The target was an Rrf2-linked NADH-flavin reductase from Campylobacter, possibly a single domain of the protein, and the binder was a nanobody.

Target sequence: MAAHLVNLLEGTSTRLIVVGGAGTLFVDSKGTMLMDTPDFPAAYMGVVKATAESYFELKGSTNVLWTYVSPAGDYDANGARTGKYVLGGDDLILNSKNESYISYADLALAIIDELKNKKFIQKRFTAVCERA

Starting nanobody: EVQLVESGGGLVQPGGSLRLSCAASGGTSSSAIWGWFRQAPGKEREFVAAIEWAGGETAYADSVKGRFTISADNSKNTAYLQMNSLKPEDTAVYYCAKFGWLSPPDWGQGTLVTVSS

Computed backbone of the complex, before any changes:
């Protein structure tokens, strides 16, 4: 998916926003990724690695105005829109209750704000909010 | 605590189709992957299909590729398995699973699919 979109958008001014997974977020200073921490069955590691591939394909691009969005580890489709999210970069972050949590609604708000603020062009961000 | 309930199993003739559903309710759980597994009598549980929660990447066992399709509607906390061109060797109890980044997996109780003339 990402490699095809990079080919289409290379050299254009179009913003490419990719909402991917939490698996490539770092959990320590040694470069351990979240996807490396669960003891998933081997068959599932294929899916996890496929999801991560889009991030690494984008990260290799210098000619596309990409932003990769990693939801928190708990990405809640039915969570409240609190309007009060906290941004992070490449590291897994936690809310005030030590949860890696974001609602779909608050992540959508963070994406809309990024389109205005342009803080993460050719970068990845993550976000957390409080569970309401 | 999260509860997963599969439905849609039954008896079908070879070449037929079934659509399985897996509805999640209760509790809080981390979210990474929906999965489908199956277990035929006297055999080990085997992987069937998976879909990544956020980005929608999928994977399939070779034995079902091209015939089965996994999908999810996360707002309904539901995953689906569309099974086409069913064969007698697809007969099994089908289990859904919900795997999290930060929590143990949740498993359903299973739904029986029998493919027989």
């Amino acid at each position: 998916m990402a490699a095809h979109l990079v080919n289409l958008l290379e050299g254009t001014s179009t913003r490419l926003i990719v909402v991917g997974g939490a698996g490539t977020l770092f959990v320590d200073s040694k470069g351990t990724m979240l996807m490396d921490t669960p003891d998933f069955p081997a068959a599932y590691m294929g899916v996890v690695k496929a999801t991560a591939e889009s991030y690494f394909e984008l990260k290799g691009s210098t000619n596309v105005l990409w932003t990769y969005v990693s939801p928190a580890g708990d990405y809640d489709a039915n969570g409240a829109r609190t309007g009060k999210y906290v941004l992070g970069g490449d590291d897994l972050i936690l809310n005030s209750k030590n949860e890696s949590y974001i609602s779909y609604a608050d992540l959508a708000l963070a994406i809309i704000d990024e389109l205005k603020n342009k803080k993460f062009i050719q970068k990845r961000f993550t976000a957390v909010c409080e569970r309401a | 605590e999260v509860q997963l309930v599969e439905s849609g199993g039954g008896l079908v003739q070879p070449g037929g189709s079934l659509r399985l559903s897996c509805a999640a309710s209760g509790g809080t759980s981390s979210s990474a992957i929906w999965g489908w597994f199956r277990q035929a009598p006297g055999k080990e549980r085997e992987f069937v299909a998976a879909i990544e929660w956020a980005g929608g990447e999928t994977a399939y066992a070779d034995s079902v590729k091209g015939r089965f399709t996994i999908s999810a509607d996360n707002s309904k906390n539901t995953a689906y398995l569309q099974m086409n061109s069913l064969k007698p060797e697809d007969t099994a109890v089908y289990y859904c699973a919900k795997f999290g980044w930060l929590s143990p997996p949740d498993w359903g109780q299973g739904t029986l699919v029998t493919v027989s003339s």

Residues are numbered sequentially along each chain, not by an antibody scheme. Every structure and binding outcome here was computed, and none was measured.

The site combined a helical face, carrying the target's Ala43, Tyr44 and Val48, with nearby loops bearing Gly23, Phe40, Pro41 and Gly73. In the starting model, the binder's CDR3 placed Trp101 among the target's Gly23, Leu34, Met35, Pro38, Phe40, Val48 and Gly73, and Phe99 against Phe40 and Pro41. The binder's Ile33 and Ala50 met Tyr44, while its framework Phe47 rested on Ala43. Each design made one replacement in the running best, initially this nanobody, and was compared with it.

## Design 1: position 103

With p.Ser103Arg in CDR3, predicted affinity fell. Neither serine nor the long, positively charged arginine made steady contact with the target. Contacts appeared elsewhere, including a hydrogen bond from the binder's Glu52 to the target's Thr51, so the interface offered no clear explanation. The starting nanobody remained the running best.

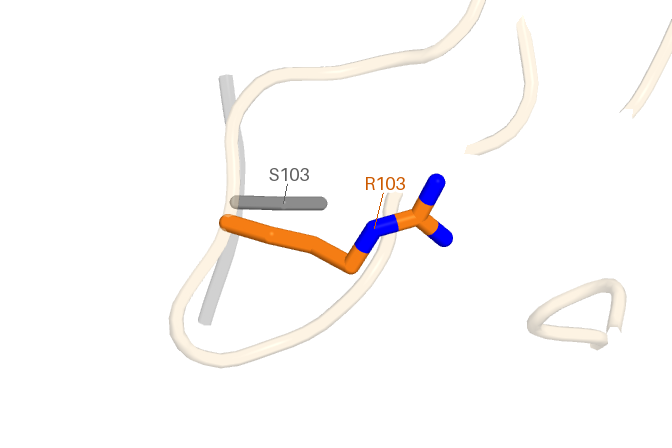
Close-up of p.Ser103Arg, with the old side chain gray and the new one orange; target residues, blue in these close-ups, are too distant to be drawn here. Dashes in these pictures mark polar contacts in a single prediction; a bond that most other predictions lack is treated as absent in the text.

## Design 2: position 59

The CDR2 replacement p.Ala59Phe was predicted to weaken binding greatly. Alanine had only grazed the target's Val47, and with phenylalanine the nanobody could not be placed reliably. The ring may have been too bulky beside the helix, though an uncertain model could not establish that.

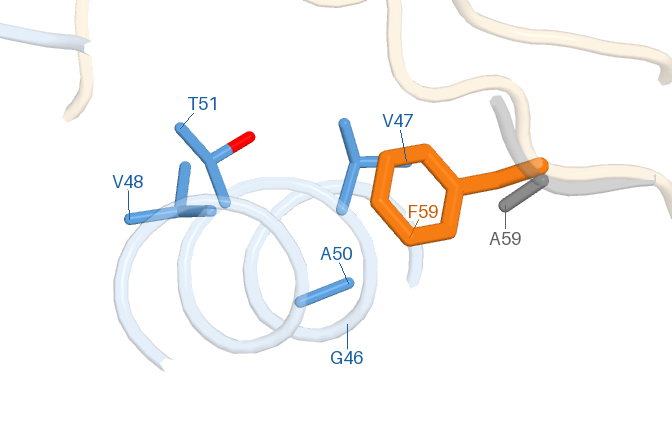
The p.Ala59Phe variant laid onto the earlier pose, beside target Gly46, Val47, Val48, Ala50 and Thr51.

## Design 3: position 99

In CDR3, p.Phe99Leu gave a poorer predicted binder. Phenylalanine had lain against the target's Phe40 and Pro41, whereas leucine met Tyr44 instead. Flat rings pack well against both aromatic residues and proline, and a branched aliphatic chain was probably an incomplete substitute. Phe99 stayed.

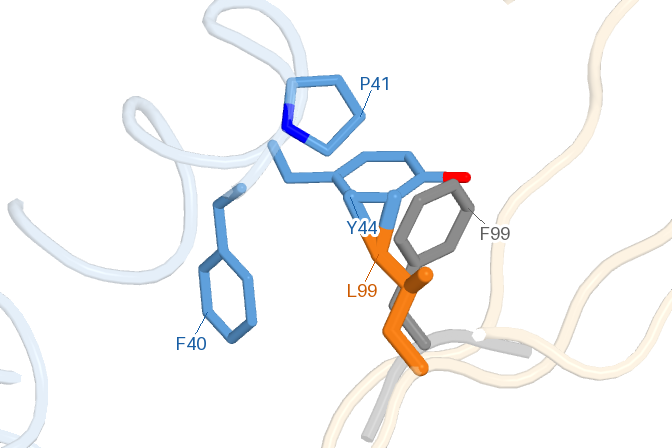
Position 99 in p.Phe99Leu, with target Phe40, Pro41 and Tyr44.

## Design 4: position 55

Predicted affinity rose with p.Gly55Ala in CDR2. Glycine had made no lasting contact, but alanine fitted against the target's Gly20 and Thr51. The binder's Phe37, Trp53 and Ala59 also picked up the target's Ala43, Tyr104 and Gly46, respectively. The added methyl plausibly filled a small gap, and this design became the running best.

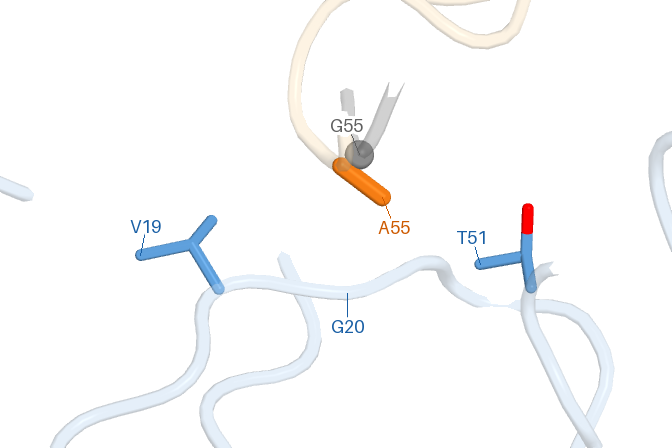
The p.Gly55Ala replacement near target Val19, Gly20 and Thr51.

## Design 5: position 99

The replacement p.Phe99Asp was predicted to destabilize the complex severely. In the running best, Phe99 touched the target's Phe40, Pro41 and Tyr44. Aspartate retained only Tyr44, to which it also formed a hydrogen bond. That bond apparently could not repay the lost ring packing and the cost of putting a charge in a nonpolar patch.

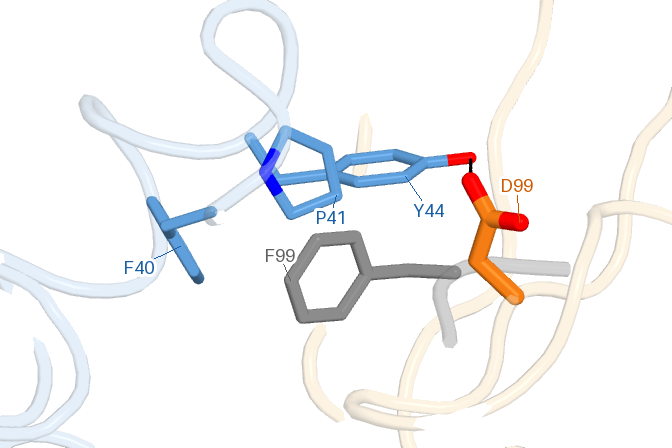
Target Phe40, Pro41 and Tyr44 around p.Phe99Asp.

## Design 6: position 34

With p.Trp34Arg in CDR1, predicted binding was improved. Tryptophan had merely brushed the target's Tyr44, and arginine had no steady partner on the target. The binder's Ile33 gained Val47 and its Glu52 gained Thr51, while its Trp53 left Tyr104. The benefit may have come indirectly, through resettling of the loops, since arginine's own contacts did not explain it. Arg34 joined Ala55 in the running best.

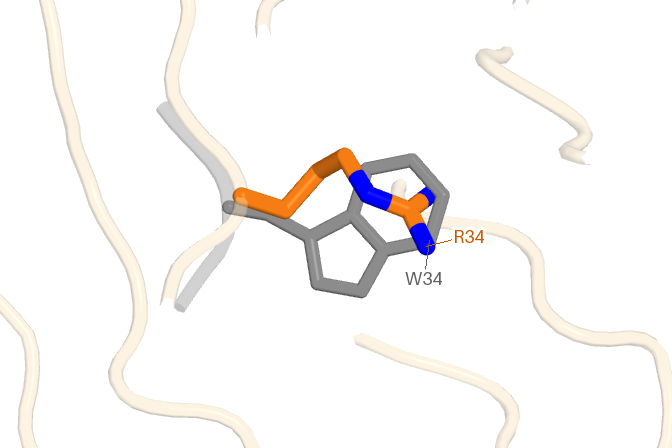
Close-up of p.Trp34Arg, with no target residue near enough to be drawn.

## Design 7: position 55

Predicted affinity fell sharply with p.Ala55Thr. Threonine still touched the target's Gly20, as alanine had. Despite some gains elsewhere, however, the binder's Phe37, Ala50 and Glu57 lost their packing on the target's Ala43, Val47 and Ala50, respectively. A spot that suited a methyl seemed too tight for a branched side chain, which may have nudged the nanobody along the helix.

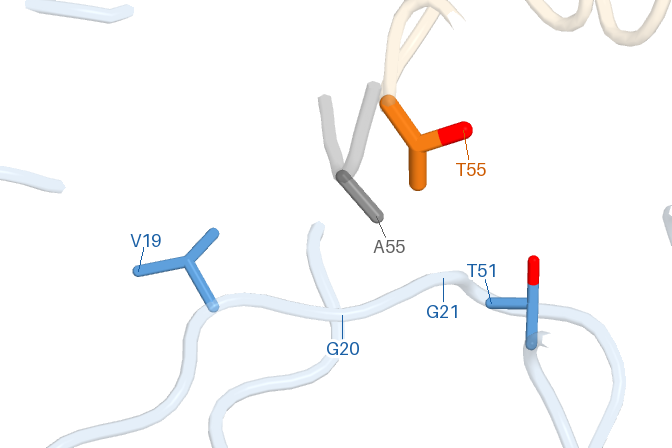
The p.Ala55Thr replacement beside target Val19, Gly20, Gly21 and Thr51.

## Design 8: position 101

After p.Trp101Phe in CDR3, predicted binding was essentially unchanged. Phenylalanine kept the target's Ala22, Gly23, Leu34, Phe40 and Val48 but gave up Met35 and Gly73. Meanwhile, the binder's Ser29 hydrogen-bonded to Asp74, and its Ala32 made a backbone bond with Gly73. The smaller ring appeared to fill enough of the pocket, perhaps helped by those bonds. The running best kept tryptophan.

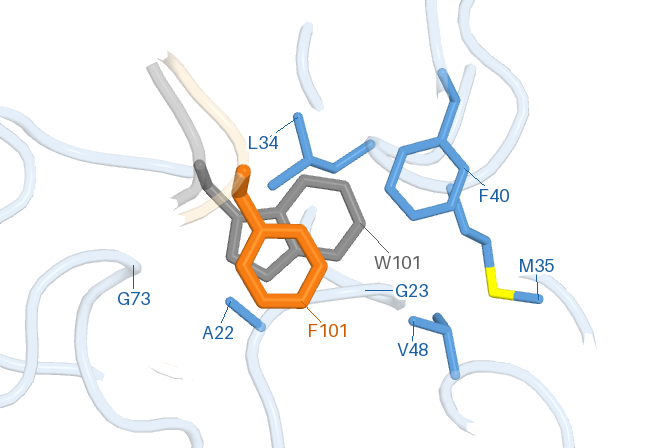
The p.Trp101Phe replacement among target Ala22, Gly23, Leu34, Met35, Phe40, Val48 and Gly73.

## Design 9: position 50

The CDR2 replacement p.Ala50Ile produced a much poorer predicted binder. Alanine had sat against the target's Tyr44 and Val47, while isoleucine held only Tyr44, and the pose shifted. New contacts formed, but the binder's Ile33 lost Tyr44 and Val47, and its Phe37 lost Ala43. The extra bulk probably acted as a wedge against the helix.

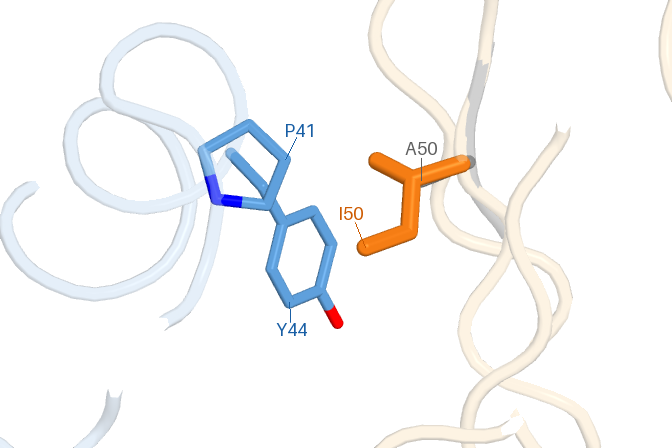
The p.Ala50Ile replacement near target Pro41 and Tyr44, with the old binder laid onto the new pose.

## Design 10: position 99

On the background of Arg34 and Ala55, p.Phe99Leu was predicted to weaken binding greatly. Leucine preserved phenylalanine's contacts with the target's Pro41 and Tyr44 but missed Phe40, and the binder's Ala55 came away from Gly20. Phe40 had been lost on both backgrounds, suggesting that this pairing of aromatic rings mattered.

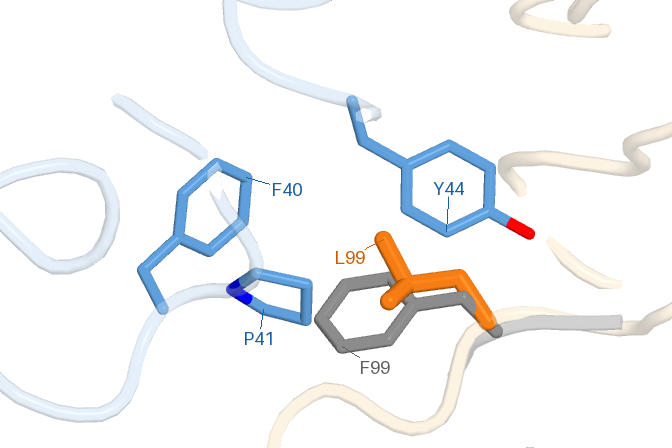
The p.Phe99Leu replacement on this background, with target Phe40, Pro41 and Tyr44.

## Design 11: position 30

In CDR1, p.Ser30Thr left predicted affinity about the same. Serine had packed against the target's Asp74, whereas threonine only skimmed the stretch from Asp74 to Ala77. Both side chains are small and carry a hydroxyl, and the additional methyl seemed to offer nothing at this polar edge. Serine was retained.

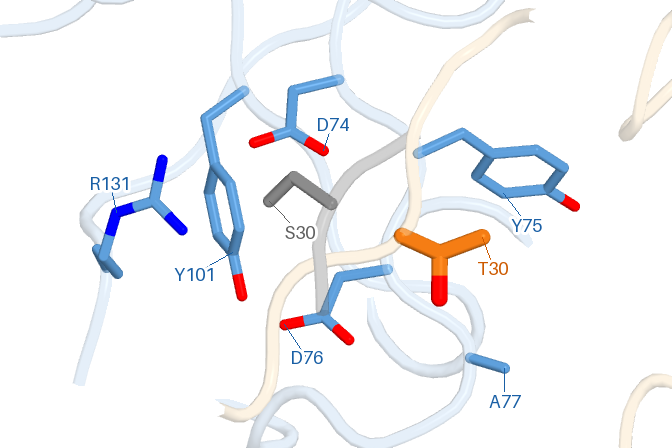
The p.Ser30Thr replacement near target Asp74, Tyr75, Asp76, Ala77, Tyr101 and Arg131.

## Design 12: position 33

Predicted binding was greatly reduced by p.Ile33Met in CDR1. Isoleucine had bridged the target's Tyr44 and Val47, but methionine yielded no trustworthy arrangement of the complex. Hydrophobicity alone seemed insufficient. A compact, branched shape may have suited the helix better than a flexible chain, although the uncertain pose left this tentative.

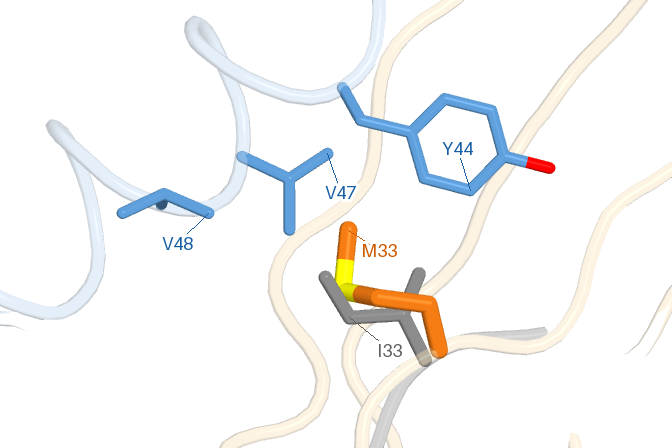
Target Tyr44, Val47 and Val48 beside p.Ile33Met.

## Design 13: position 100

The CDR3 replacement p.Gly100Ile was predicted to stabilize the complex. Glycine had scarcely reached the target's Gly73, whereas isoleucine packed against Asp74. The binder's Ser31 gained a backbone-to-backbone hydrogen bond with the target's Tyr75, its framework Ser75 a backbone hydrogen bond to Asn78, and its Leu102 a contact with Leu34, although its Ala59 left Gly46. Isoleucine probably both added packing surface and restricted a flexible loop. It was carried forward with Arg34 and Ala55.

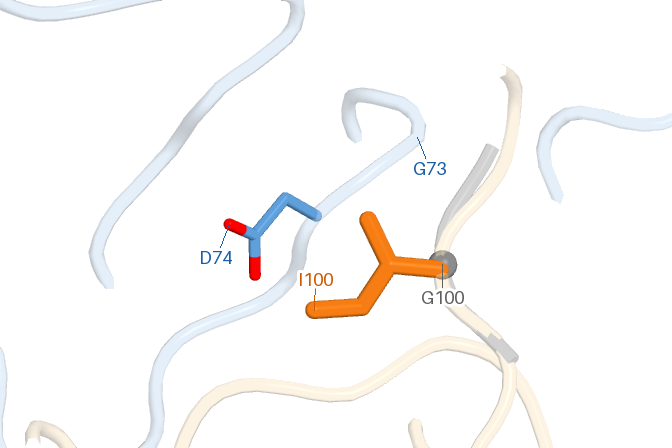
The p.Gly100Ile replacement next to target Gly73 and Asp74.

## Design 14: position 101

With p.Trp101Leu, predicted affinity fell steeply. Of tryptophan's partners on the target, leucine retained only Leu34 and Gly73, losing Ala22, Gly23, Met35, Phe40, Val48 and the backbone bond to Gly73. The binder's Ser29 and Ser30 also lost their hydrogen bonds to Asp76 and Asp74, though Ser30 gained a backbone bond with Tyr75. Since phenylalanine had been tolerated earlier, the pocket appeared to need a broad aromatic ring.

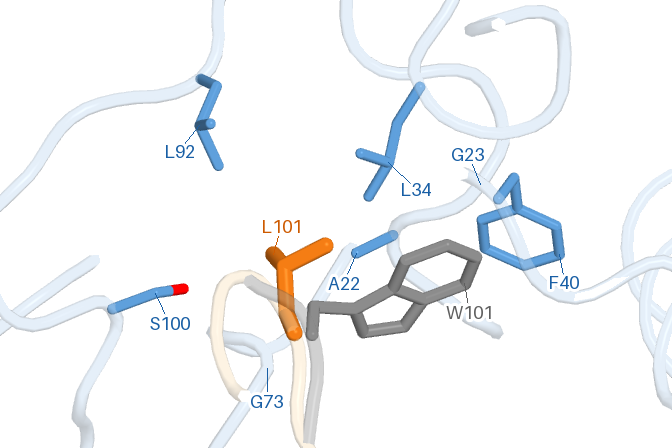
The p.Trp101Leu replacement with target Ala22, Gly23, Leu34, Phe40, Gly73, Leu92 and Ser100.

## Design 15: position 58

The CDR2 replacement p.Thr58Ser made no real difference to predicted binding. Both residues lay only at the fringe of the target's Val47, so threonine's methyl was probably contributing little to the interface. The running best was unaltered.

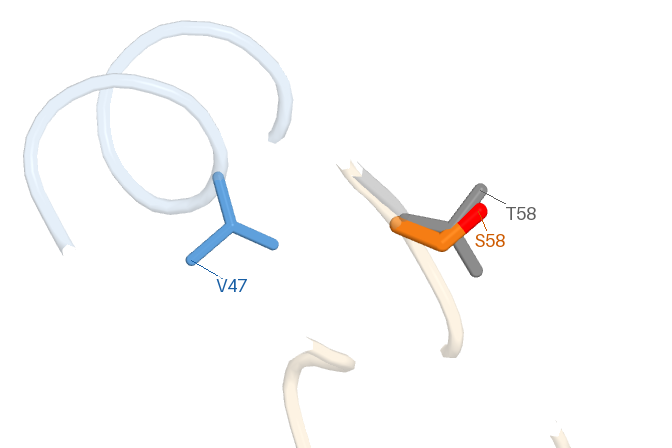
Position 58 in p.Thr58Ser, beside target Val47.

## Design 16: position 99

The design carrying p.Phe99Ile was a far poorer predicted binder. Isoleucine kept the target's Pro41 and Tyr44 but lacked phenylalanine's contact with Phe40. The binder's Ile33 reached Phe40 instead, evidently without compensating, and the backbone bonds to the target's Tyr75 and Asn78 disappeared. As with leucine, an aliphatic chain seemed unable to span the patch.

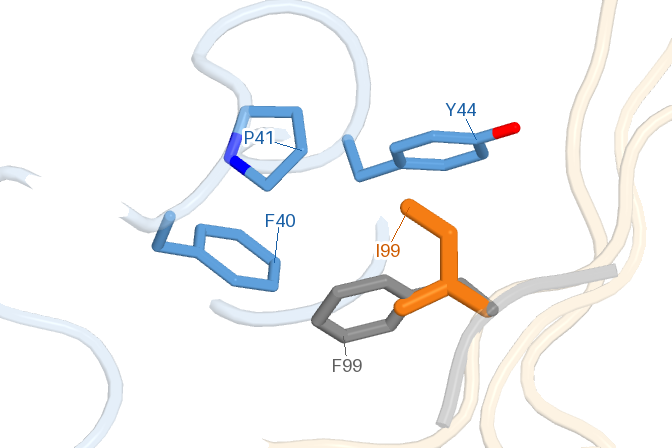
Target Phe40, Pro41 and Tyr44 around p.Phe99Ile.

## Design 17: position 33

The replacement p.Ile33Pro was predicted to destabilize the complex markedly. Where isoleucine had packed on the target's Tyr44 and Val47, proline only glanced off Tyr44. New contacts arose elsewhere, but the binder's Ser29 and Ser30 released Asp76 and Asp74. Proline lacks isoleucine's reach and constrains the backbone, so it may have both vacated the helix surface and distorted CDR1.

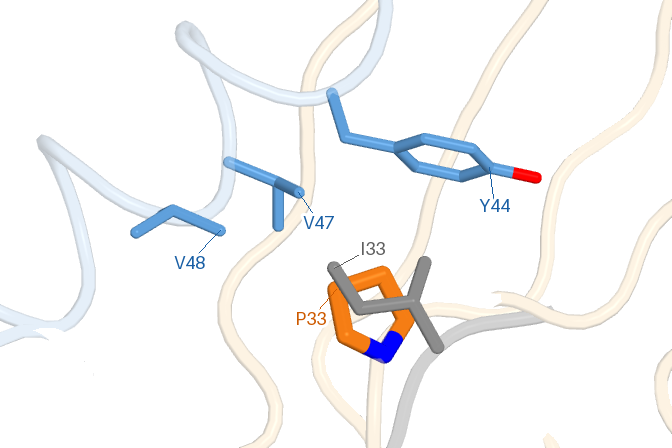
The p.Ile33Pro replacement near target Tyr44, Val47 and Val48.

## Design 18: position 99

Predicted binding was strongly reduced with p.Phe99His. Histidine maintained packing on the target's Pro41 and Tyr44 and added a hydrogen bond to Tyr44, yet it too lost Phe40. The binder's Ser75 also let go of Asn78. A smaller, polar ring apparently could not stand in for phenylalanine, which was kept.

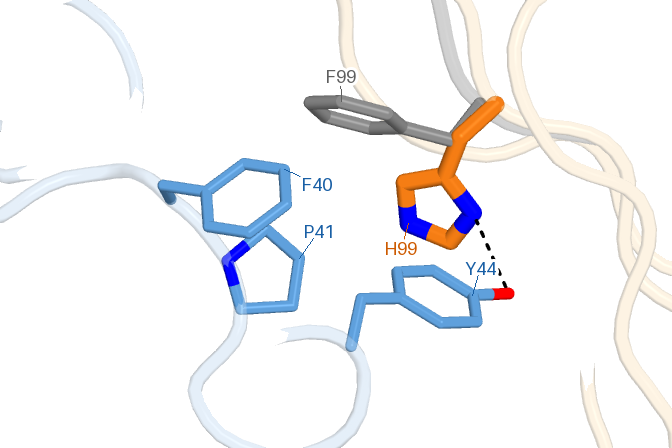
The p.Phe99His replacement with target Phe40, Pro41 and Tyr44.

## What the target wants from a binder

The best overall was design 13, p.Trp34Arg + p.Gly55Ala + p.Gly100Ile, a far better predicted binder than the starting nanobody, with a confidently modelled interface.

Final nanobody: EVQLVESGGGLVQPGGSLRLSCAASGGTSSSAIRGWFRQAPGKEREFVAAIEWAAGETAYADSVKGRFTISADNSKNTAYLQMNSLKPEDTAVYYCAKFIWLSPPDWGQGTLVTVSS

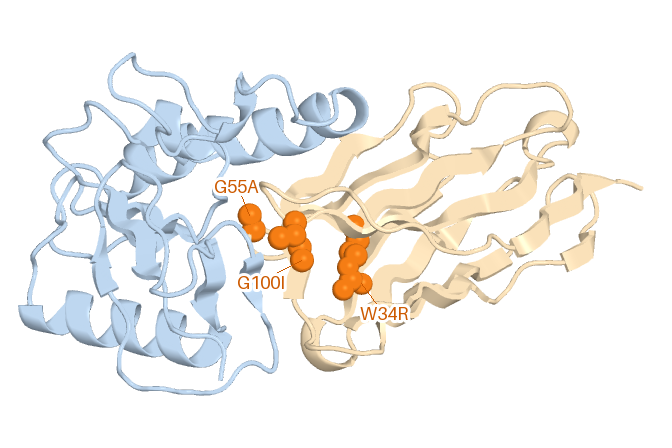
The whole final complex, with the target pale blue, the binder pale orange and the side chains that differ from the start as orange spheres.

The predictions favored aromatic side chains at two CDR3 positions. Position 99 called for phenylalanine, spanning the target's Phe40, Pro41 and Tyr44, and every alternative tried lost Phe40. Position 101 needed a large ring in the pocket lined by the target's Ala22, Gly23, Leu34, Phe40 and Val48, with tryptophan and phenylalanine comparable when tested. Between them, isoleucine at 100 was preferred to glycine and packed on the target's Asp74.

Along the target's helix, the models favored a close fit: the binder's Ile33 and Ala50 against Tyr44 and Val47, and a small Ala59, with framework Phe37 and Phe47 covering Ala43 and Tyr44. Alanine also suited position 55, beside the target's Gly20. At the polar edge, the binder's Ser29 to Ser31 supplied hydrogen bonds to the target's Asp74, Tyr75, Asp76 and Asn78. Arg34 was favored without any steady contact, and positions 30 and 58 tolerated exchanges between serine and threonine.

The predictions argued against bulk beyond alanine at binder positions 50, 55 and 59, methionine or proline at 33, leucine at 101, arginine at 103, and aliphatic or polar side chains at 99, even those offering a new hydrogen bond.